Substitutions in a minibinder designed against cellulose synthase subunit D

The target was subunit D of cellulose synthase from Azospirillaceae, a protein associated with bacterial cellulose production. The site centred on a helix bearing the hydrophobic residues L24, F27 and V28, flanked by loops and by the charged residues D17 and R37.

Target sequence: MFEKMLFNKRPTVPSLDEGSVRTLAHFVSHSCSPQWRTLLAVLTQDVALLLDLPEAQTRFYRTVGTRLADVTPLPPCTSLSEVQMAASVLWREIGWGWVEFTDAGNVLHITHGAYPVPMLPDQPAEMPSWLAHVLEGTYSRWLQQLGGDGLVARWRNLDAEAGTPFLFDVGRFEEV

Starting binder sequence: MTYLQQLKDAGQDLLEIIQRDGIPSDETIDSLERLLDAKDELVSEDDDKVDVSQFVSFLRSLVKKMRKIKAQ

Predicted structure:
Amino acid sequence: MFEKMLFNKRPTVPSLDEGSVRTLAHFVSHSCSPQWRTLLAVLTQDVALLLDLPEAQTRFYRTVGTRLADVTPLPPCTSLSEVQMAASVLWREIGWGWVEFTDAGNVLHITHGAYPVPMLPDQPAEMPSWLAHVLEGTYSRWLQQLGGDGLVARWRNLDAEAGTPFLFDVGRFEEV
Amino acid sequence: MTYLQQLKDAGQDLLEIIQRDGIPSDETIDSLERLLDAKDELVSEDDDKVDVSQFVSFLRSLVKKMRKIKAQ
């Protein structure tokens, strides 16, 4: 097989992706608060025991996220850049990382990195899917409050390892 | 000074180098890895061990990524 140039590594200007740089900046400046870290780890484990059905768990956390957006609304914004900036201020203040909005033509993507991973000392870090579902609710509600009628955010990289930025698609899907 | 603060100081230096130069020199990456490898010697009871673990894990992933980019 003559594997010509389709797999050829192009010499490119070396660069580190922006998500990695922003995550480094987060860790330099922030720590996961001890006051709530253990409580959230235990609380979310108990929710999983009390709500047997995964759909019920998802719905509960989306509702939490919706209410979070209602009690912490964004200021008026006229562009996605302004929405990103306003949300980023809030996330920085509470130590929940960073957000980036990317318009990919027919789809709006939300990337959220450096989120907390609450864990107990003797347990491995697990992907905090509960937090991803909270953020589905929060981003969906913020966008709707800002004029995006019927828009919802949905988490897409469900099988990613803990610490991997959450990737959400925004569109008109089922169930907000 | 705690190990966590040493990591944060090194991280700030790394941010400045990345913003200036793109990908750090091999000497910089090796120096960072030596700091990460010294965790068990340098961590103390004053360190938040969860924060240390998370930051060290991220920094090792970052070292691996930077070396992969430089090897291309």

The 72-residue binder met this site mainly through helices 1 and 3. All structures and outcomes described here were computed, and none was tested experimentally. Each mutant was compared with the parent sequence, meaning the best design at that point, and substitutions always refer to the binder.

D51F, in helix 3, left predicted binding essentially unchanged. The aspartate had formed a salt bridge with target R37, whereas the phenylalanine lay against target F27 and C32, and binder F55 lost contact with target L24. The new packing may have offset these losses. The parent sequence was kept.

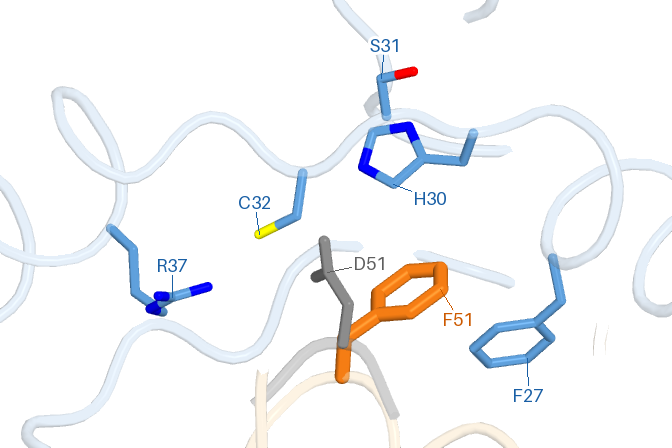
D51F near target F27, S31, C32 and R37, with the old side chain in gray, the new one in orange and target residues in blue. In every panel, a dashed line is a polar contact in that particular model; the text follows the consensus of the predictions, so the two can differ.

With I69N, further along helix 3, predicted binding also stayed about the same. The isoleucine had rested on target P14 and L16, while the polar asparagine only grazed S15 and L16. This peripheral hydrophobic contact apparently contributed little, and the substitution was not adopted.

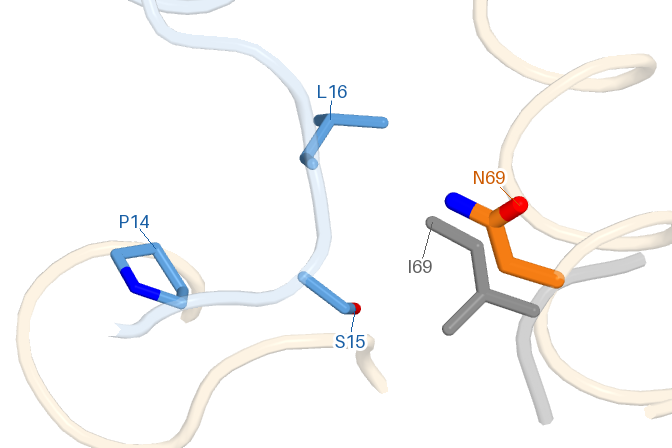
I69N beside target P14, S15 and L16.

The Q12W/V50R mutant was predicted to bind worse and was dropped. In the parent sequence, Q12 of helix 1 touched target V28, and V50 of helix 3 touched target R37 and M119. The mutant could not be placed reliably on the target. A bulky tryptophan or an arginine close to R37 could each have been responsible.

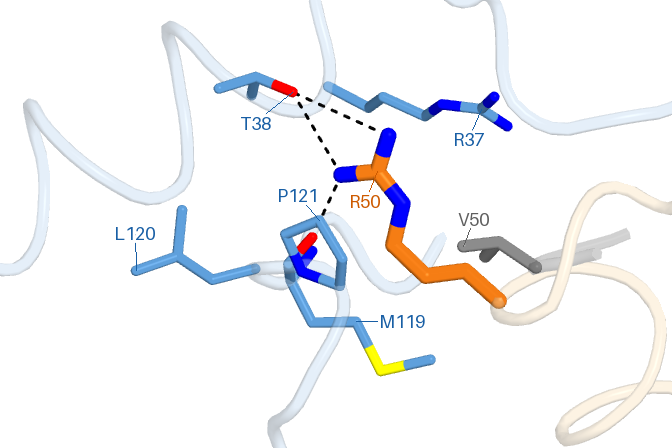
V50R with target R37, T38 and M119 to P121.

F58R, in helix 3, was predicted to strengthen binding. The phenylalanine had packed against target T23, L24 and F27. The arginine kept the F27 contact and donated a hydrogen bond to the target backbone at Y115, suggesting that a long side chain with a polar tip suited this border between helix and loop. Binder V50, Q54 and F55 gained contacts with target P121, M119 and V28, respectively, although binder K8 lost its hold on V28 and S31, and Q54 left F27. This mutant became the parent sequence.

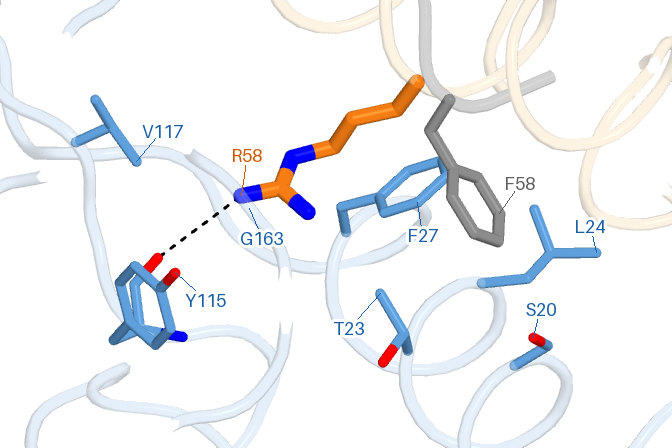
F58R among target T23, L24, F27, Y115 and neighbouring residues.

F55Y sharply reduced predicted binding. The helix 3 phenylalanine had contacted both F27 and V28 of the target, but the tyrosine retained only F27. Its hydroxyl was probably hard to accommodate on this nonpolar surface, where burial would cost it hydrogen bonds to water. F55 was retained.

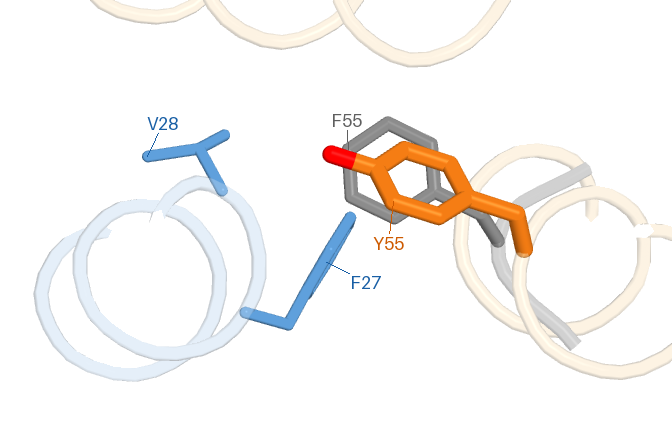
F55Y against target F27 and V28.

The modelled interface deteriorated with F55L/R58F, which was set aside. Like tyrosine, leucine at position 55 reached target F27 but not V28. Phenylalanine at 58 recovered its packing on T23 and L24 but gave up the bond to Y115. Binder Q54 returned to F27, losing its M119 contact and its hydrogen bond to the V117 backbone. The result agreed with the earlier preference for R58, so the effect of leucine itself remained uncertain.

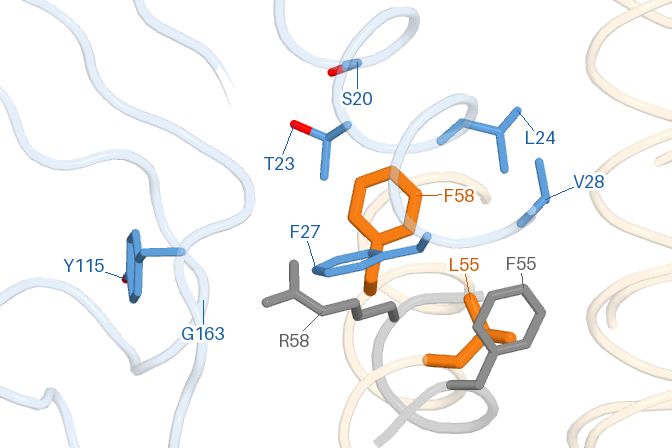
R58F and F55L with target T23, L24, F27, V28 and Y115.

K65M was predicted to weaken binding and was not kept. This helix 3 lysine had made a salt bridge with target D17 and a hydrogen bond to S20. Methionine could make neither and packed on L16 instead, while binder I23 lost contact with that leucine. The charged tip thus seemed more valuable than the replacement packing.

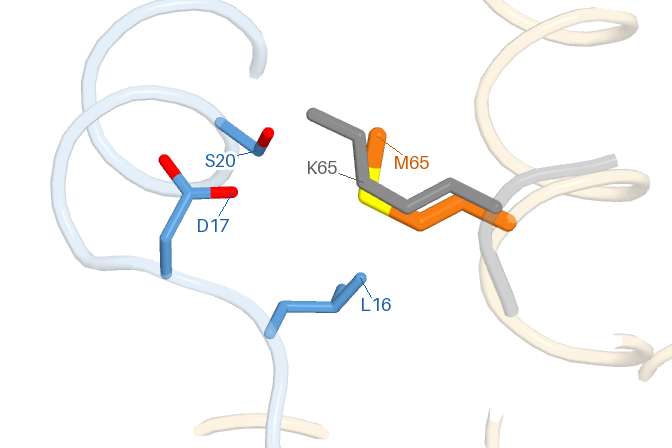
K65M near target L16, D17 and S20.

For K8M/L59F, predicted binding fell steeply, and no dependable binding mode emerged. K8 in helix 1 had only brushed target F27 and V28, and L59 in helix 3 had only brushed L24. These slight contacts did not explain the loss, although the larger ring might have disturbed the binder's own packing. Neither substitution was carried forward.

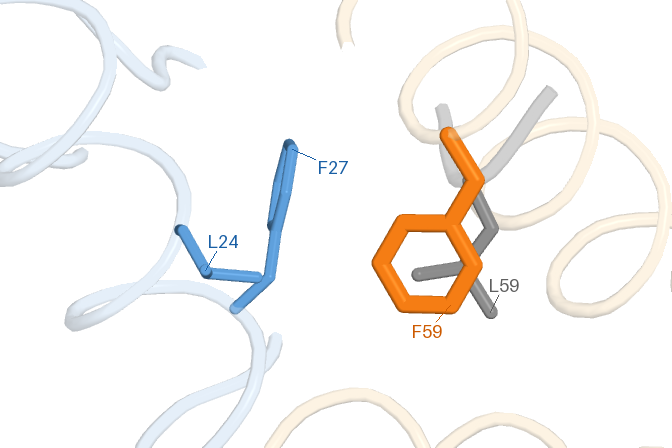
L59F beside target L24 and F27.

L62R was predicted to diminish binding greatly and was discarded. The helix 3 leucine had sat between target L16 and L24, and with arginine the model found no convincing arrangement of the complex. Burying a charge between two leucines was the likely problem.

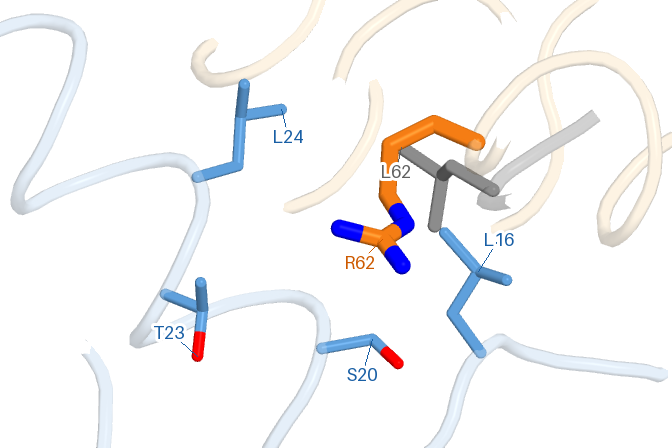
L62R with target L16, S20, T23 and L24.

The V50D/D51Q mutant was predicted to bind worse, leaving the parent sequence in place. V50 had packed on target R37, M119 and P121, whereas aspartate scarcely reached R37 despite its complementary charge. Glutamine at 51 preserved a hydrogen bond to target S31 but lost the R37 salt bridge. Binder F55 regained L24 and Q54 lost M119. Since D51F had given up that salt bridge at no net cost, the lost valine packing was a plausible but unproven cause.

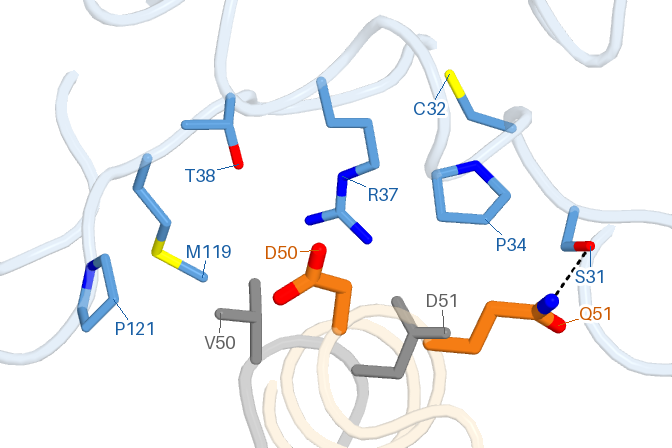
V50D and D51Q near target S31, C32, R37, M119 and P121.

Predicted binding was much reduced for F55Y/L62A, which was not adopted. The original residues had covered target F27 and V28, and L16 and L24, respectively, and the mutant's position on the target was uncertain. F55Y had been damaging alone, so any further cost of shortening L62 could not be established.

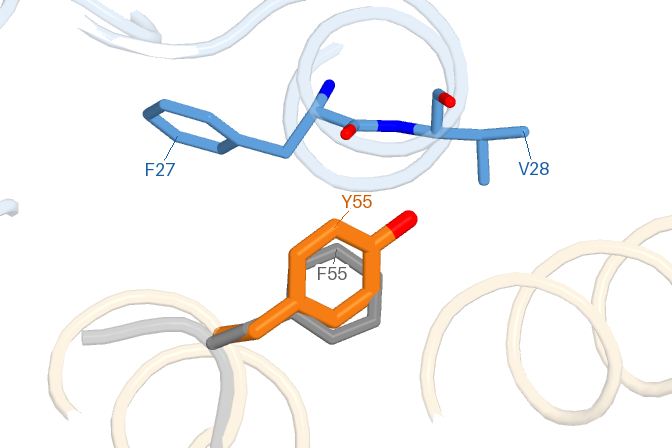
F55Y with target F27 and V28.

With L15A/D48E, the modelled interface deteriorated severely, and the pair was discarded. L15 in helix 1 had packed on target L24 and A25, while D48, in the loop before helix 3, had formed a salt bridge with R37. No reliable complex was obtained. Alanine removed most of a hydrophobic side chain whereas glutamate conserved the charge, making L15A the likelier cause, though it was not tested alone.

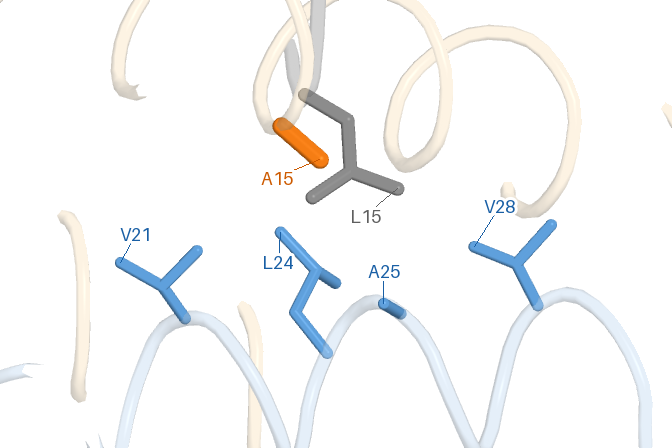
L15A facing target V21, L24, A25 and V28.

G11V/R58Y was predicted to bind far worse and was also left behind, with no well-defined placement on the target. G11 in helix 1 had lightly touched target L24 and V28, where a branched valine may not have fitted. Tyrosine replaced the arginine that contacted F27 and bonded to the Y115 backbone. Either change could have contributed.

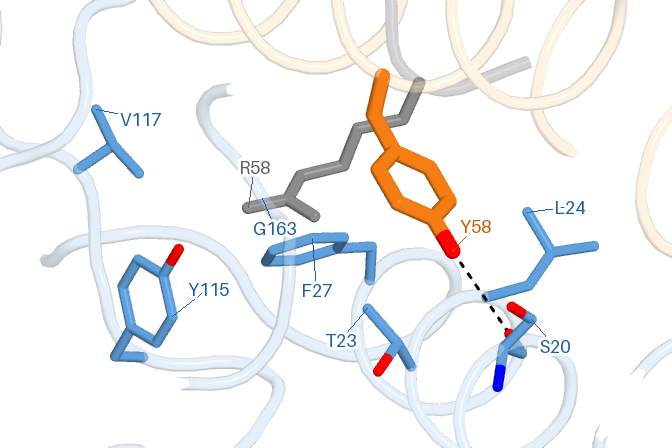
R58Y among target T23, L24, F27, Y115 and neighbouring residues.

D9N/D51N was predicted to boost binding. Position 9, in helix 1, made no persistent target contact before or after. At 51, the aspartate's bonds to target S31 and R37 gave way to packing on S31 and C32 and a hydrogen bond to the C32 backbone. Unlike a carboxylate, the amide can donate such a bond, and its reach may have suited this loop better than glutamine's. Binder K8 regained its bond to S31 and F55 its contact with L24, while Q54 lost M119. The contacts pointed to D51N, but an indirect effect of D9N could not be excluded. Both entered the parent sequence.

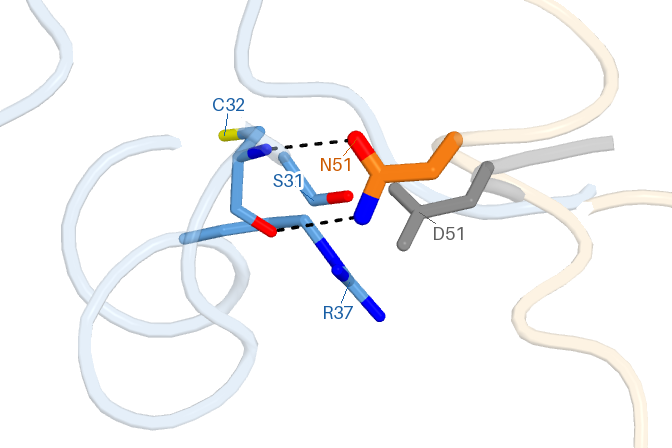
D51N beside target S31, C32 and R37.

S61M improved predicted binding substantially. The helix 3 serine had made no steady contact with the target, whereas methionine reached E161, G163 and T164 in a loop near the target's C terminus. Its long, flexible side chain appeared to extend the interface without sacrificing existing contacts. This mutant became the parent sequence.

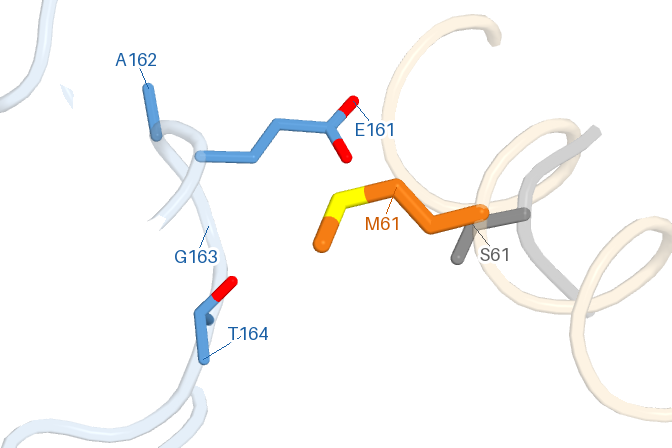
S61M with the target loop from E161 to T164.

M61V was predicted to weaken binding markedly. Valine lost all of methionine's contacts with that loop, and binder K65 no longer packed on target L16. Because serine had also fallen short, reach seemed to matter more than hydrophobicity alone, and valine's poor helix propensity may have added to the loss. M61 was retained.

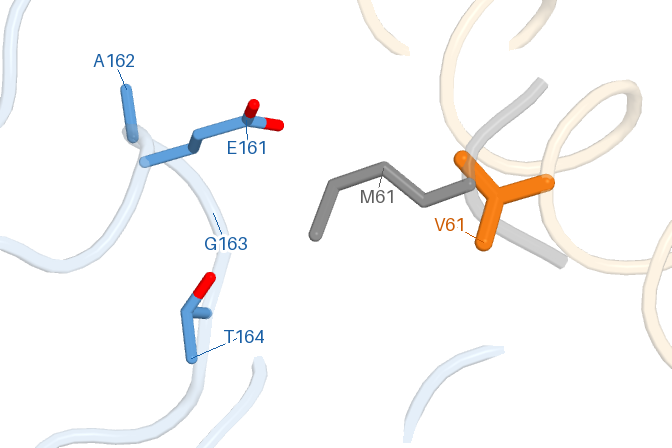
M61V with target E161, A162, G163 and T164.

L62R, tested in this newer parent sequence, again greatly reduced predicted binding and was not kept. It removed the leucine packed against target L16 and L24, and the complex could not be modelled with confidence. The gains elsewhere evidently did not compensate for a charge in this hydrophobic patch.

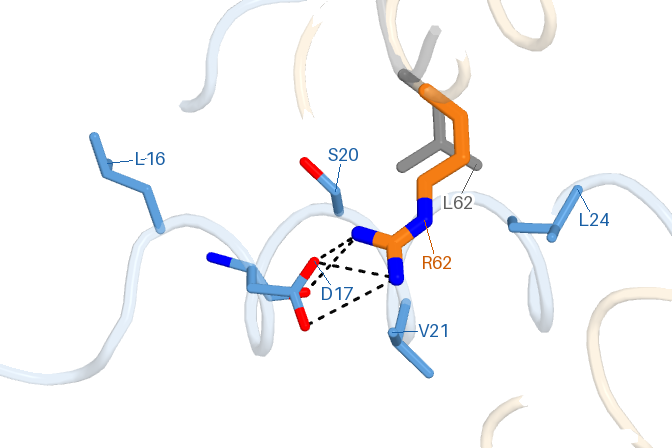
L62R near target L16, D17, S20, V21 and L24.

The best design overall carried D9N/D51N/F58R/S61M. It was predicted to bind far better than the starting design, and its interface was modelled with confidence.

Final binder sequence: MTYLQQLKNAGQDLLEIIQRDGIPSDETIDSLERLLDAKDELVSEDDDKVNVSQFVSRLRMLVKKMRKIKAQ

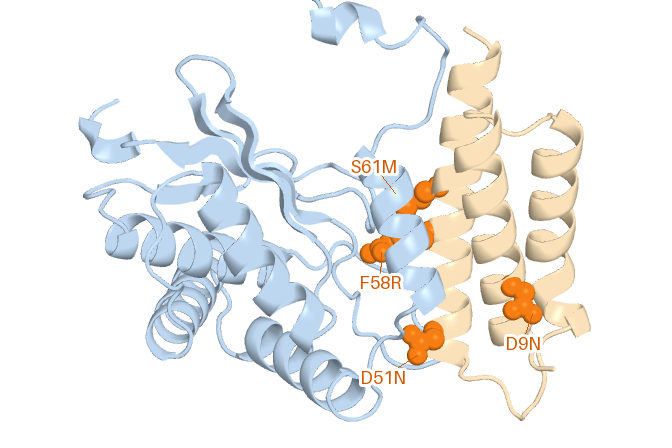
The final complex, with the target in pale blue, the binder in pale orange and side chains that differ from the start as orange spheres.

The predictions favored a hydrophobic centre covering target L16, L24, F27 and V28, supplied by binder F55 and L62 with support from L14, L15, I18 and M66. Around it they favored polar side chains with specific partners on the target: K65 for D17 and S20, R58 and Q54 for the backbone at Y115 and V117, and probably N51 for the backbone at C32. Position 61 did best with a side chain long enough to reach target E161 to T164, as methionine did, while position 69 tolerated a polar residue. The predictions disfavored tyrosine at 55, arginine at 62, loss of the lysine at 65 and short side chains at 61. Less certainly, because the evidence came from double mutants, they favored keeping G11 small, L15 large, V50 nonpolar and position 59 no bulkier than leucine.